# Pairing a helical minibinder with a DUF1819 protein

A protein surface that mixes nonpolar patches with charges of both signs poses an awkward problem: a partner must cover the patches while giving each nearby charge either water or a suitable neighbor. The inner membrane protein DUF1819 from Blautia presented such a surface to a 75-residue minibinder.

Target sequence, possibly a single domain of the protein: MIEVNILKEPYYCRTKDLLWSRETRQMFELLVNEKKTIAEFKELAEKENIFNAASVNRAGNIWTALARRNAAVEDEFRIVYLDSSSEMQKLMSIVLIMLTDRTFYEFMDNIFKEKLIIGDLHISDADVIGFIHDIQTRDERAAKWTDGGIKKLRSQYLMILRDAELIPKELKNRNIIRPILSPEVTDYLNENGMDRIRGILVGERV

Starting binder: HKEKLSEAERRRLRRMAERIAEMLRILRAIEEQIMELQDKSGEDSEEVDDMMVFLFEVMAVLYAKLRAIQKKLRS

Backbone model:
């Protein structure tokens, strides 16, 4: 399954990617309902600024991340996403990142899931930094990541969790909010070989 | 009800899936290099944009083939 393939990918320090669940909904509406191509979506993102990004360069960065995520899924995922509540769309956006980013997948698997399982519902800066350092001890490319890149990655992961409502909006509050998956999302994940991702999100060993 | 695959057929499908997965890893590495080149130049060109669109379209085809193979292996 796609989950197994992500664990064979290199580790990337992607410091520009965020959750972007609203922008993902915009993309899927264009692709599914309006039958636009990914190229036509790029035109809308950059020339019409449908994301209301601060610059054309920022809109392009959003498009690149969303196009990467979109390639890994098919219309069943996109339709379930569009039919889901905004809260479920945020969790499905976590799934999209996990399918396309080994570093983030392993952060969720080794830190977030384990916190849920043991009931230690708190994510500190040290938890994120310790995870990154562990990767650096195991991978020669990751060992070369700069201190600046590591700090950006930590801040980015915390913002992704905040945007997904897996921790509260308040910057000082790092208490994990246990996610609850709808029956529709649960069924999709189980039926499409993503049962490990489901287990990660709900704190279950699969 | 679904027919069970022979072990020889399962081995062939696993080898095909591994080749497709390797192709996807190669395309991901190319994507990363294109993004690094764009960051260093500070410029977007139409040619680079076209390459990114093409890359993601090819990756989508490969993901679809991989997904189909993996579904057969689960049955």
């Amino acid at each position: 399954m796609i989950e197994v393939n992500i664990l064979k990918e290199p580790y990337y320090c992607r410091t520009k990617d965020l959750l972007w669940s609203r922008e993902t909904r915009q993309m899927f509406e264009l692709l599914v309902n309006e039958k636009k191509t990914i190229a036509e979506f790029k035109e809308l993102a950059e020339k019409e600024n449908i994301f209301n990004a601060a610059s054309v360069n920022r809109a392009g960065n959003i498009w690149t991340a969303l196009a990467r995520r979109n390639a890994a899924v098919e219309d069943e995922f996109r339709i379930v996403y569009l039919d889901s509540s905004s809260e479920m769309q945020k969790l499905m956006s976590i799934v999209l990142i996990m399918l396309t980013d080994r570093t983030f997948y392993e952060f969720m698997d080794n830190i977030f899931k384990e916190k849920l399982i043991i009931g230690d519902l708190h994510i500190s800066d040290a938890d994120v930094i310790g995870f990154i350092h562990d990767i650096q001890t195991r991978d020669e490319r990751a060992a070369k990541w700069t201190d600046g890149g590591i700090k950006k990655l930590r801040s980015q992961y915390l913002m992704i969790l905040r945007d997904a409502e897996l921790i509260p909006k308040e910057l000082k509050n790092r208490n994990i909010i246990r996610p609850i998956l709808s029956p529709e999302v649960t069924d999709y994940l189980n039926e499409n070989g993503m049962d490990r991702i489901r287990g990660i999100l709900v704190g279950e060993r699969v | 009800h679904k027919e069970k695959l022979s072990e020889a057929e399962r081995r062939r499908l696993r080898r095909m899936a591994e080749r497709i997965a390797e192709m996807l890893r190669i395309l991901r590495a190319i994507e990363e290099q294109i993004m690094e080149l764009q960051d260093k130049s500070g410029e977007d060109s139409e040619e680079v944009d076209d390459m990114m669109v093409f890359l993601f379209e090819v990756m989508a085809v490969l993901y679809a083939k991989l997904r189909a193979i993996q579904k057969k292996l689960r049955s």

All structures here were computed, and every change in binding was a prediction rather than a measurement.

The binder's first helix ran along a charged stretch containing target E9, Y12, R14 and K16. Its second lay across target W63, T64, A67, A71 and A72 and reached the target's N-terminus. Each step made two mutations in the working design, the best binder so far, and was compared with it.

## The second helix and its neighbors

The first step combined Q70I with R74K, and predicted affinity decreased. Binder Q70 had hydrogen-bonded to the backbone of target M1 and I2; isoleucine packed against both but had no polar group to keep those bonds. Position 74 stayed peripheral. The lost bonds may have contributed, and the pair was dropped.

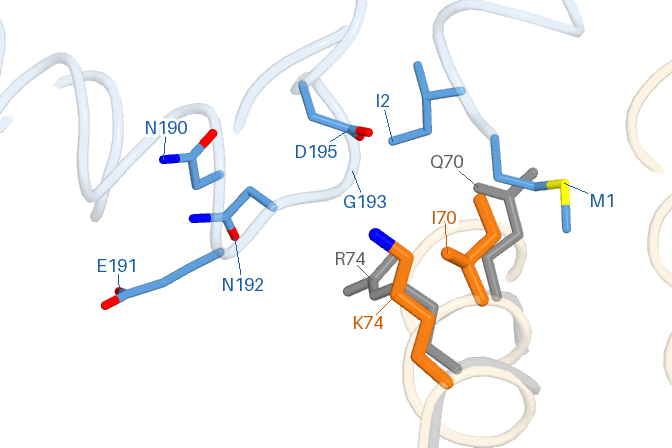
Q70I and R74K near target M1, I2 and N190 to G193, with old side chains gray, new ones orange and target residues blue. Throughout, dashed lines are the polar contacts of just the one model drawn; some don't hold up in repeat predictions, and the text doesn't count them.

With F56E and R74P, the binder was predicted to bind far more weakly, and no reliable complex emerged. Binder F56 had rested against target W63, T64, A67 and R68. A carboxylate would be costly to bury there, while proline could have disturbed the end of the helix.

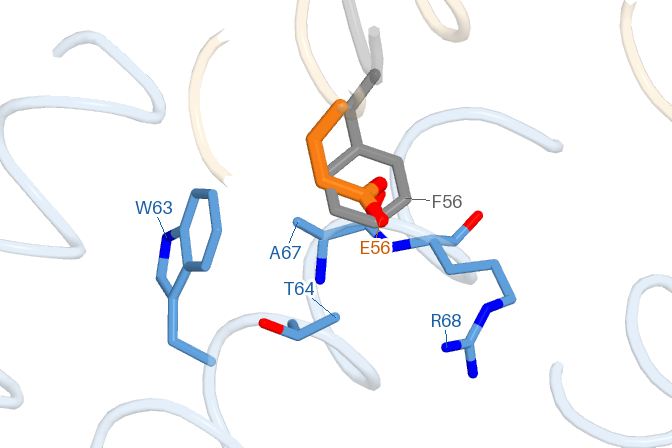
F56E beside target W63, T64, A67 and R68.

A21T with R74H was computed to be unfavorable. The threonine reached target N5 and K8, and the histidine only grazed target M1. Binder Q70 lost its hydrogen bond to the target I2 backbone, a possible cost, though neither mutation could be singled out.

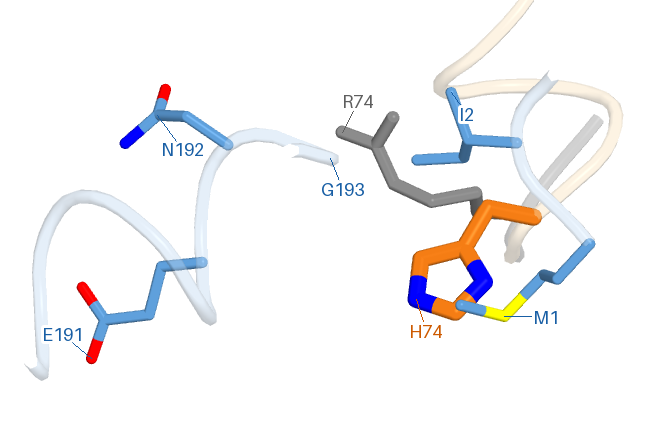
R74H near target M1, I2, E191, N192 and G193.

Y63Q and R67K were predicted to diminish binding greatly. Glutamine still touched target A71 and A72, but without an aromatic face. Lysine gave up the arginine's hydrogen bond to the target A72 backbone, instead forming a salt bridge with target E74 and hydrogen bonds to target Y188 and N192. Binder A60 also left target A71, and binder Q70 loosened its hold on the N-terminus. New polar contacts apparently could not replace the original fit.

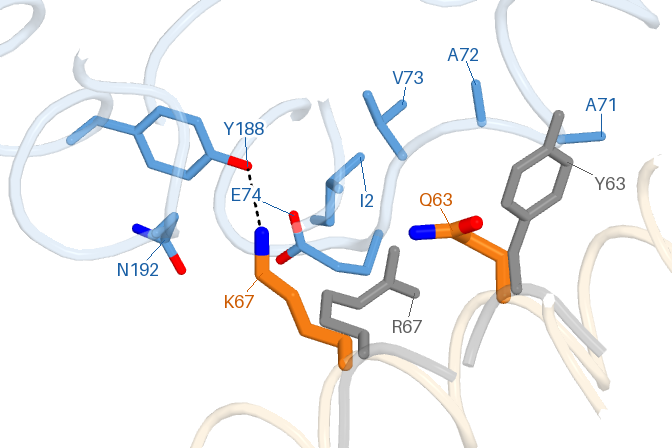
Y63Q and R67K among target A71, A72, E74, Y188 and N192.

Predicted affinity fell sharply with F56P and R67S, which left the binder's placement uncertain. Proline removed the aromatic ring and probably strained the middle of the helix, while serine was likely too short to reach target A72 and E74 as arginine had.

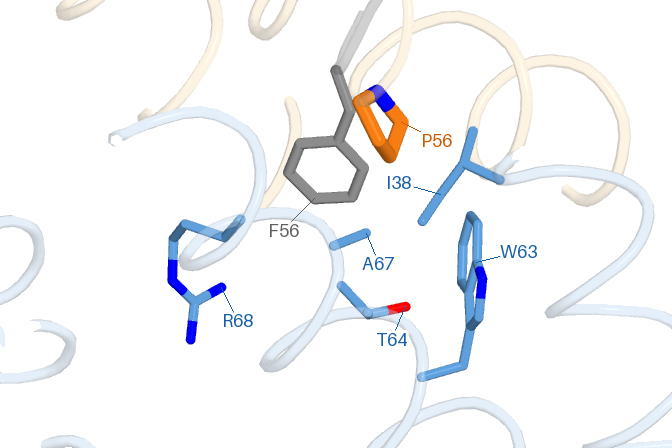
F56P facing target W63, T64, A67 and R68.

## Around target W63 and the flanking charges

The next step, E32Q with V53L, was predicted to diminish binding. Binder position 32 stayed against target Y12, but its salt bridge to target R14 became a hydrogen bond. The longer leucine added target I38 to the valine's contacts with target A39 and W63, while binder M52 lost touch with that tryptophan. Either loss might have mattered in this setting.

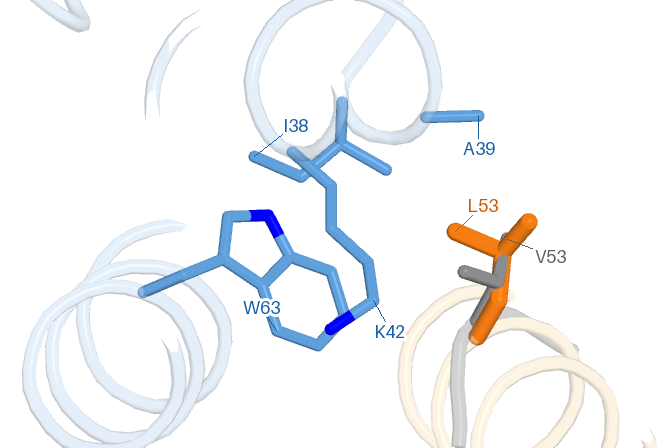
V53L beside target I38, A39, K42 and W63.

M52P with E57Q was also computed to be unfavorable. Proline still met target W63, and position 57 remained barely in reach of target I38, although binder D49 no longer packed against target K42. The contacts explained little; proline, lacking a backbone amide hydrogen, may have unsettled the helix.

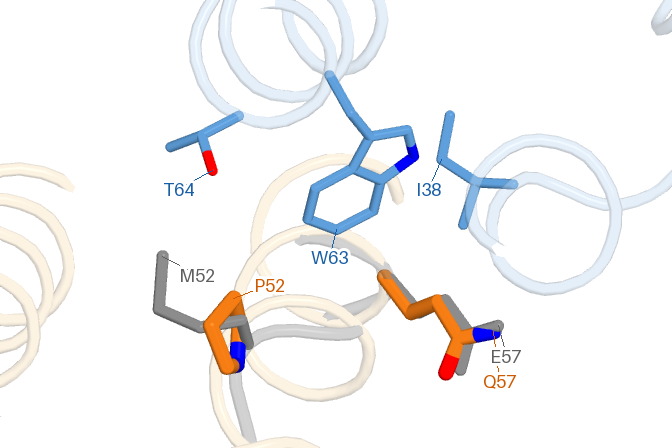
M52P and E57Q near target I38, W63 and T64.

The variant carrying E32R and F56W was predicted to bind much more weakly and had no dependable docked structure. Arginine put a positive charge where glutamate had paired with target R14, and tryptophan may have been too bulky for the phenylalanine's place. Either could have sufficed.

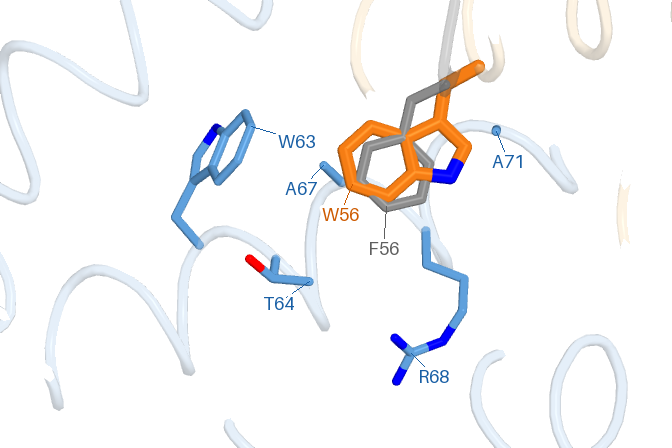
F56W against target W63, T64, A67, R68 and A71.

F56H with Q70D left predicted affinity about unchanged. Histidine kept the packing on target W63, T64 and A67, though not R68, suggesting that a flat ring of similar size could serve. Aspartate lost the hydrogen bonds to the target's N-terminal backbone, while binder R74 gained one to the backbone of target E191. Those N-terminal bonds thus appeared replaceable. The pair was not kept.

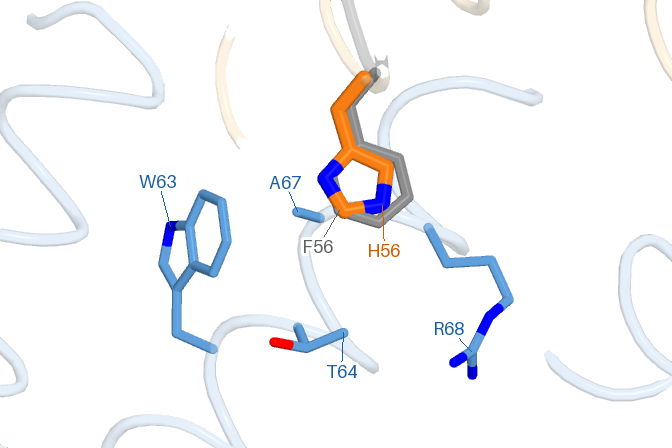
F56H beside target W63, T64, A67 and R68.

R25K and E31R brought a large decrease in predicted affinity, with no trustworthy binding arrangement. Binder R25 had packed against target K8 and E9, and lysine at least preserved its charge. The reversal at position 31 was the likelier culprit, since it replaced a salt bridge to target R68 with probable repulsion.

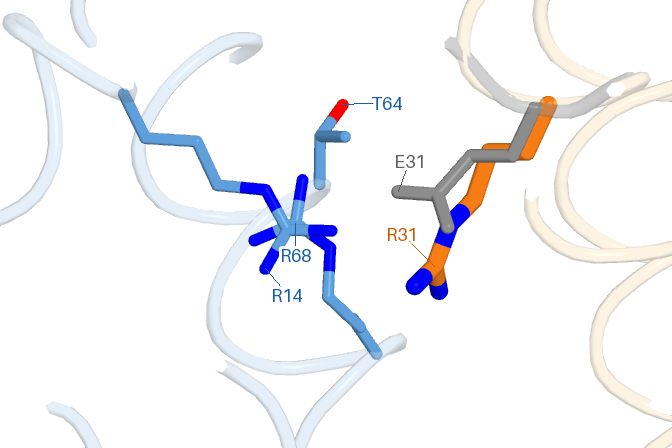
E31R, laid onto the earlier design's pose, near target R14, T64 and R68.

E32Q together with F56Q was computed to be strongly unfavorable. Binder Q32 kept target Y12 but lost target R14. Binder Q56 touched only target W63 and A67, and binder M52 slipped off the tryptophan. The contrast with histidine suggested that position 56 needed a ring, although the partner mutations differed. The starting binder remained the working design.

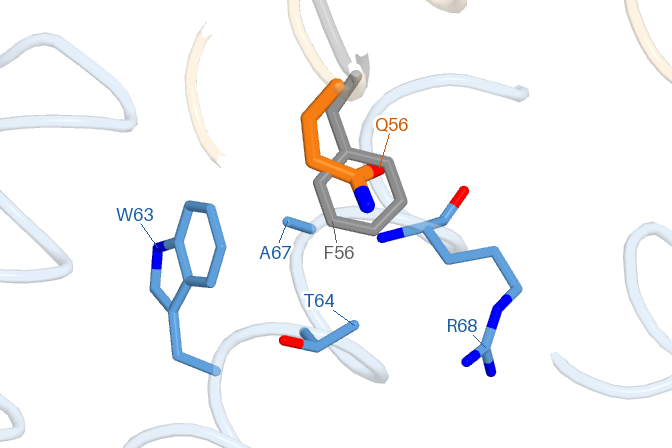
F56Q facing target W63, T64, A67 and R68.

## The connecting loop and the first helix

A29E and D44W were predicted to boost binding, and this variant became the working design. Binder A29 had scarcely reached target Y12; glutamate hydrogen-bonded to it and formed a salt bridge with target R141. In the loop, binder D44 had sat near the like charge of target E46, whereas tryptophan packed against target K42 and G60. Binder Q38 also gained a hydrogen bond to target N57, and binder L66 met target N5. Both mutations plausibly helped, but their shares could not be separated.

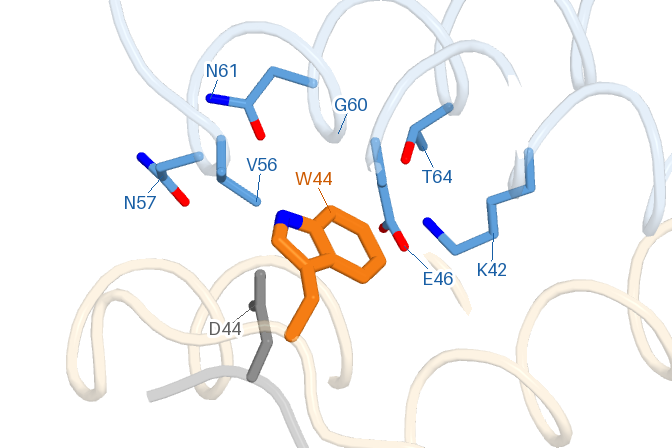
D44W near target K42, E46, V56, N57 and G60.

On that background, predicted affinity increased with A21I and D49S, and both were carried forward. Isoleucine packed against target N5 and K8, which alanine had only brushed. Binder D49 had formed a salt bridge with target K42 but lay close to target E46; neutral serine hydrogen-bonded to both. Binder W44 shifted from target K42 onto target E46 and W63, hydrogen-bonding to the glutamate. Removing another acid near target E46 may have been worth more than the salt bridge.

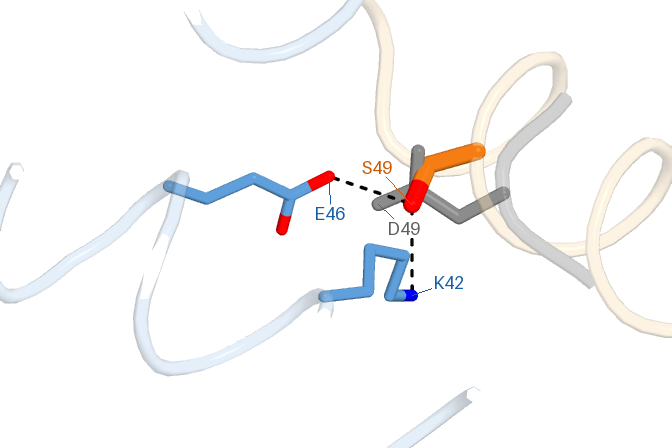
D49S beside target K42 and E46.

R28S with V53L was computed to be roughly neutral and was not adopted. Binder R28 had packed on target E9, Y12 and R68 and formed a salt bridge with E9, but lay near the positive target R14 and R68. Serine hydrogen-bonded to target E9 and Y12, perhaps balancing lost attraction with relieved repulsion. Leucine again reached target I38, while binder S49 stopped packing on target K42.

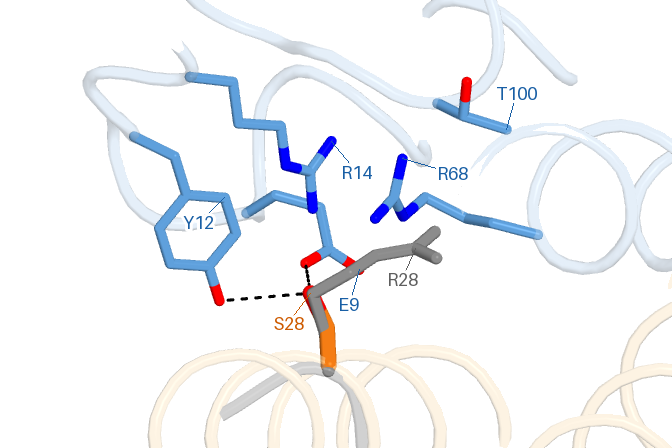
R28S among target E9, Y12, R14 and R68.

## Target I38, K42 and R14

E32Q and V53L, now made in the current working design, produced no appreciable change in predicted affinity. The salt bridge to target R14 disappeared, leucine added target I38, and binder E29 packed on target Y12. This pair had been unfavorable earlier, so the intervening mutations may have made the interface more forgiving. It was again set aside.

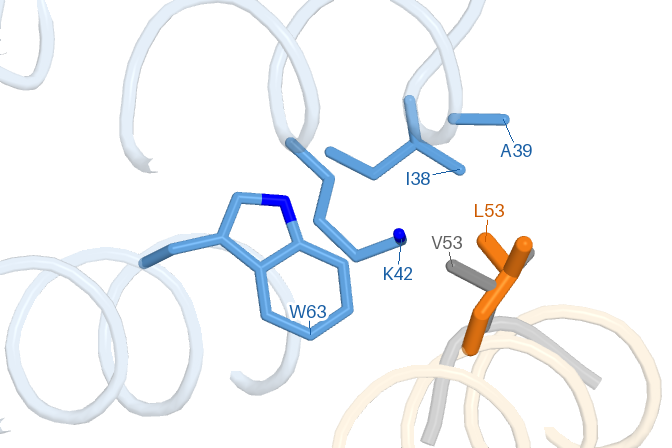
V53L near target I38, A39, K42 and W63.

With E46Q and V53L, the binder was predicted to bind about as tightly as before, and the working design stood. Binder position 46 went from no steady contact to grazing target K42. Leucine once more gained target I38 as binder S49 lost its packing on target K42, suggesting a trade with no net benefit.

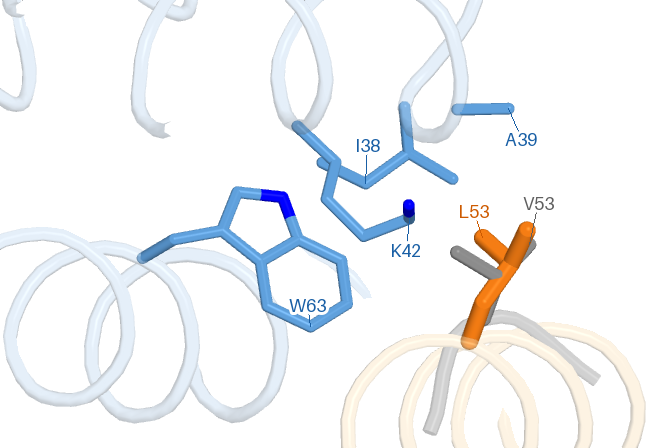
V53L against target I38, A39, K42 and W63.

E32Q with S75M likewise left predicted binding essentially unchanged and was not retained. Binder position 75 made no steady contact as either residue. Glutamine at 32 still packed on target Y12, so the salt bridge to target R14 appeared dispensable in this design.

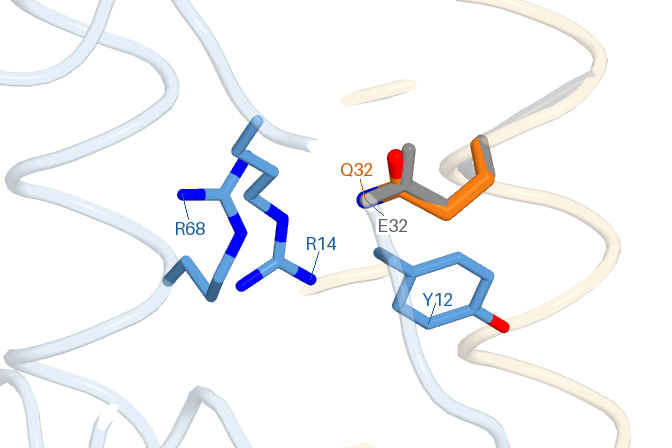
E32Q beside target Y12, R14 and R68.

## The whole interface

The best design carried A21I, A29E, D44W and D49S. It was predicted to bind more tightly than the starting binder, with a confidently modelled interface.

Final binder: HKEKLSEAERRRLRRMAERIIEMLRILREIEEQIMELQDKSGEWSEEVSDMMVFLFEVMAVLYAKLRAIQKKLRS

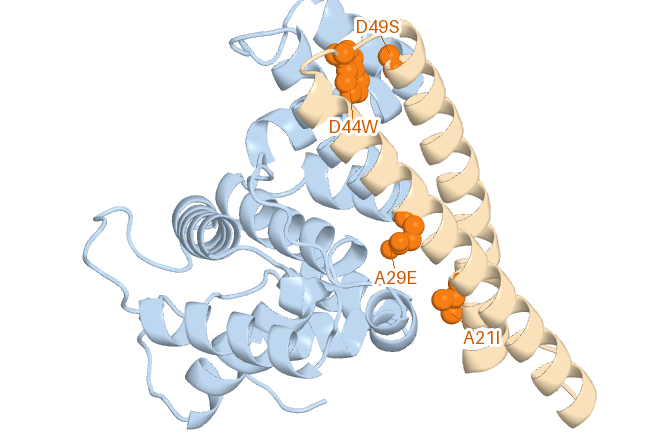
The final complex, with the target pale blue, the binder pale orange and the side chains that differ from the start as orange spheres.

The predictions favored a modestly sized aromatic ring at binder position 56, against target W63, T64 and A67, flanked by nonpolar M52 and V53. Further along, they favored keeping binder Y63 over target A71 and A72, and binder R67 bonded to the target A72 backbone. Near target E46, they favored uncharged side chains: a broad tryptophan at binder 44 and a small hydrogen-bonding serine at 49, with binder D50 supplying a salt bridge to target K42.

On the first helix, the preferred pattern was isoleucine at binder 21, against target N5 and K8, and glutamates at 29 and 31, facing target R141 and R68. Binder 32 accepted glutamate or, in the improved design, glutamine. Because mutations came in pairs, these individual assignments remained inferences. The predictions argued against positive charge at binder 31 or 32, proline within the second helix, and loss of the ring at 56.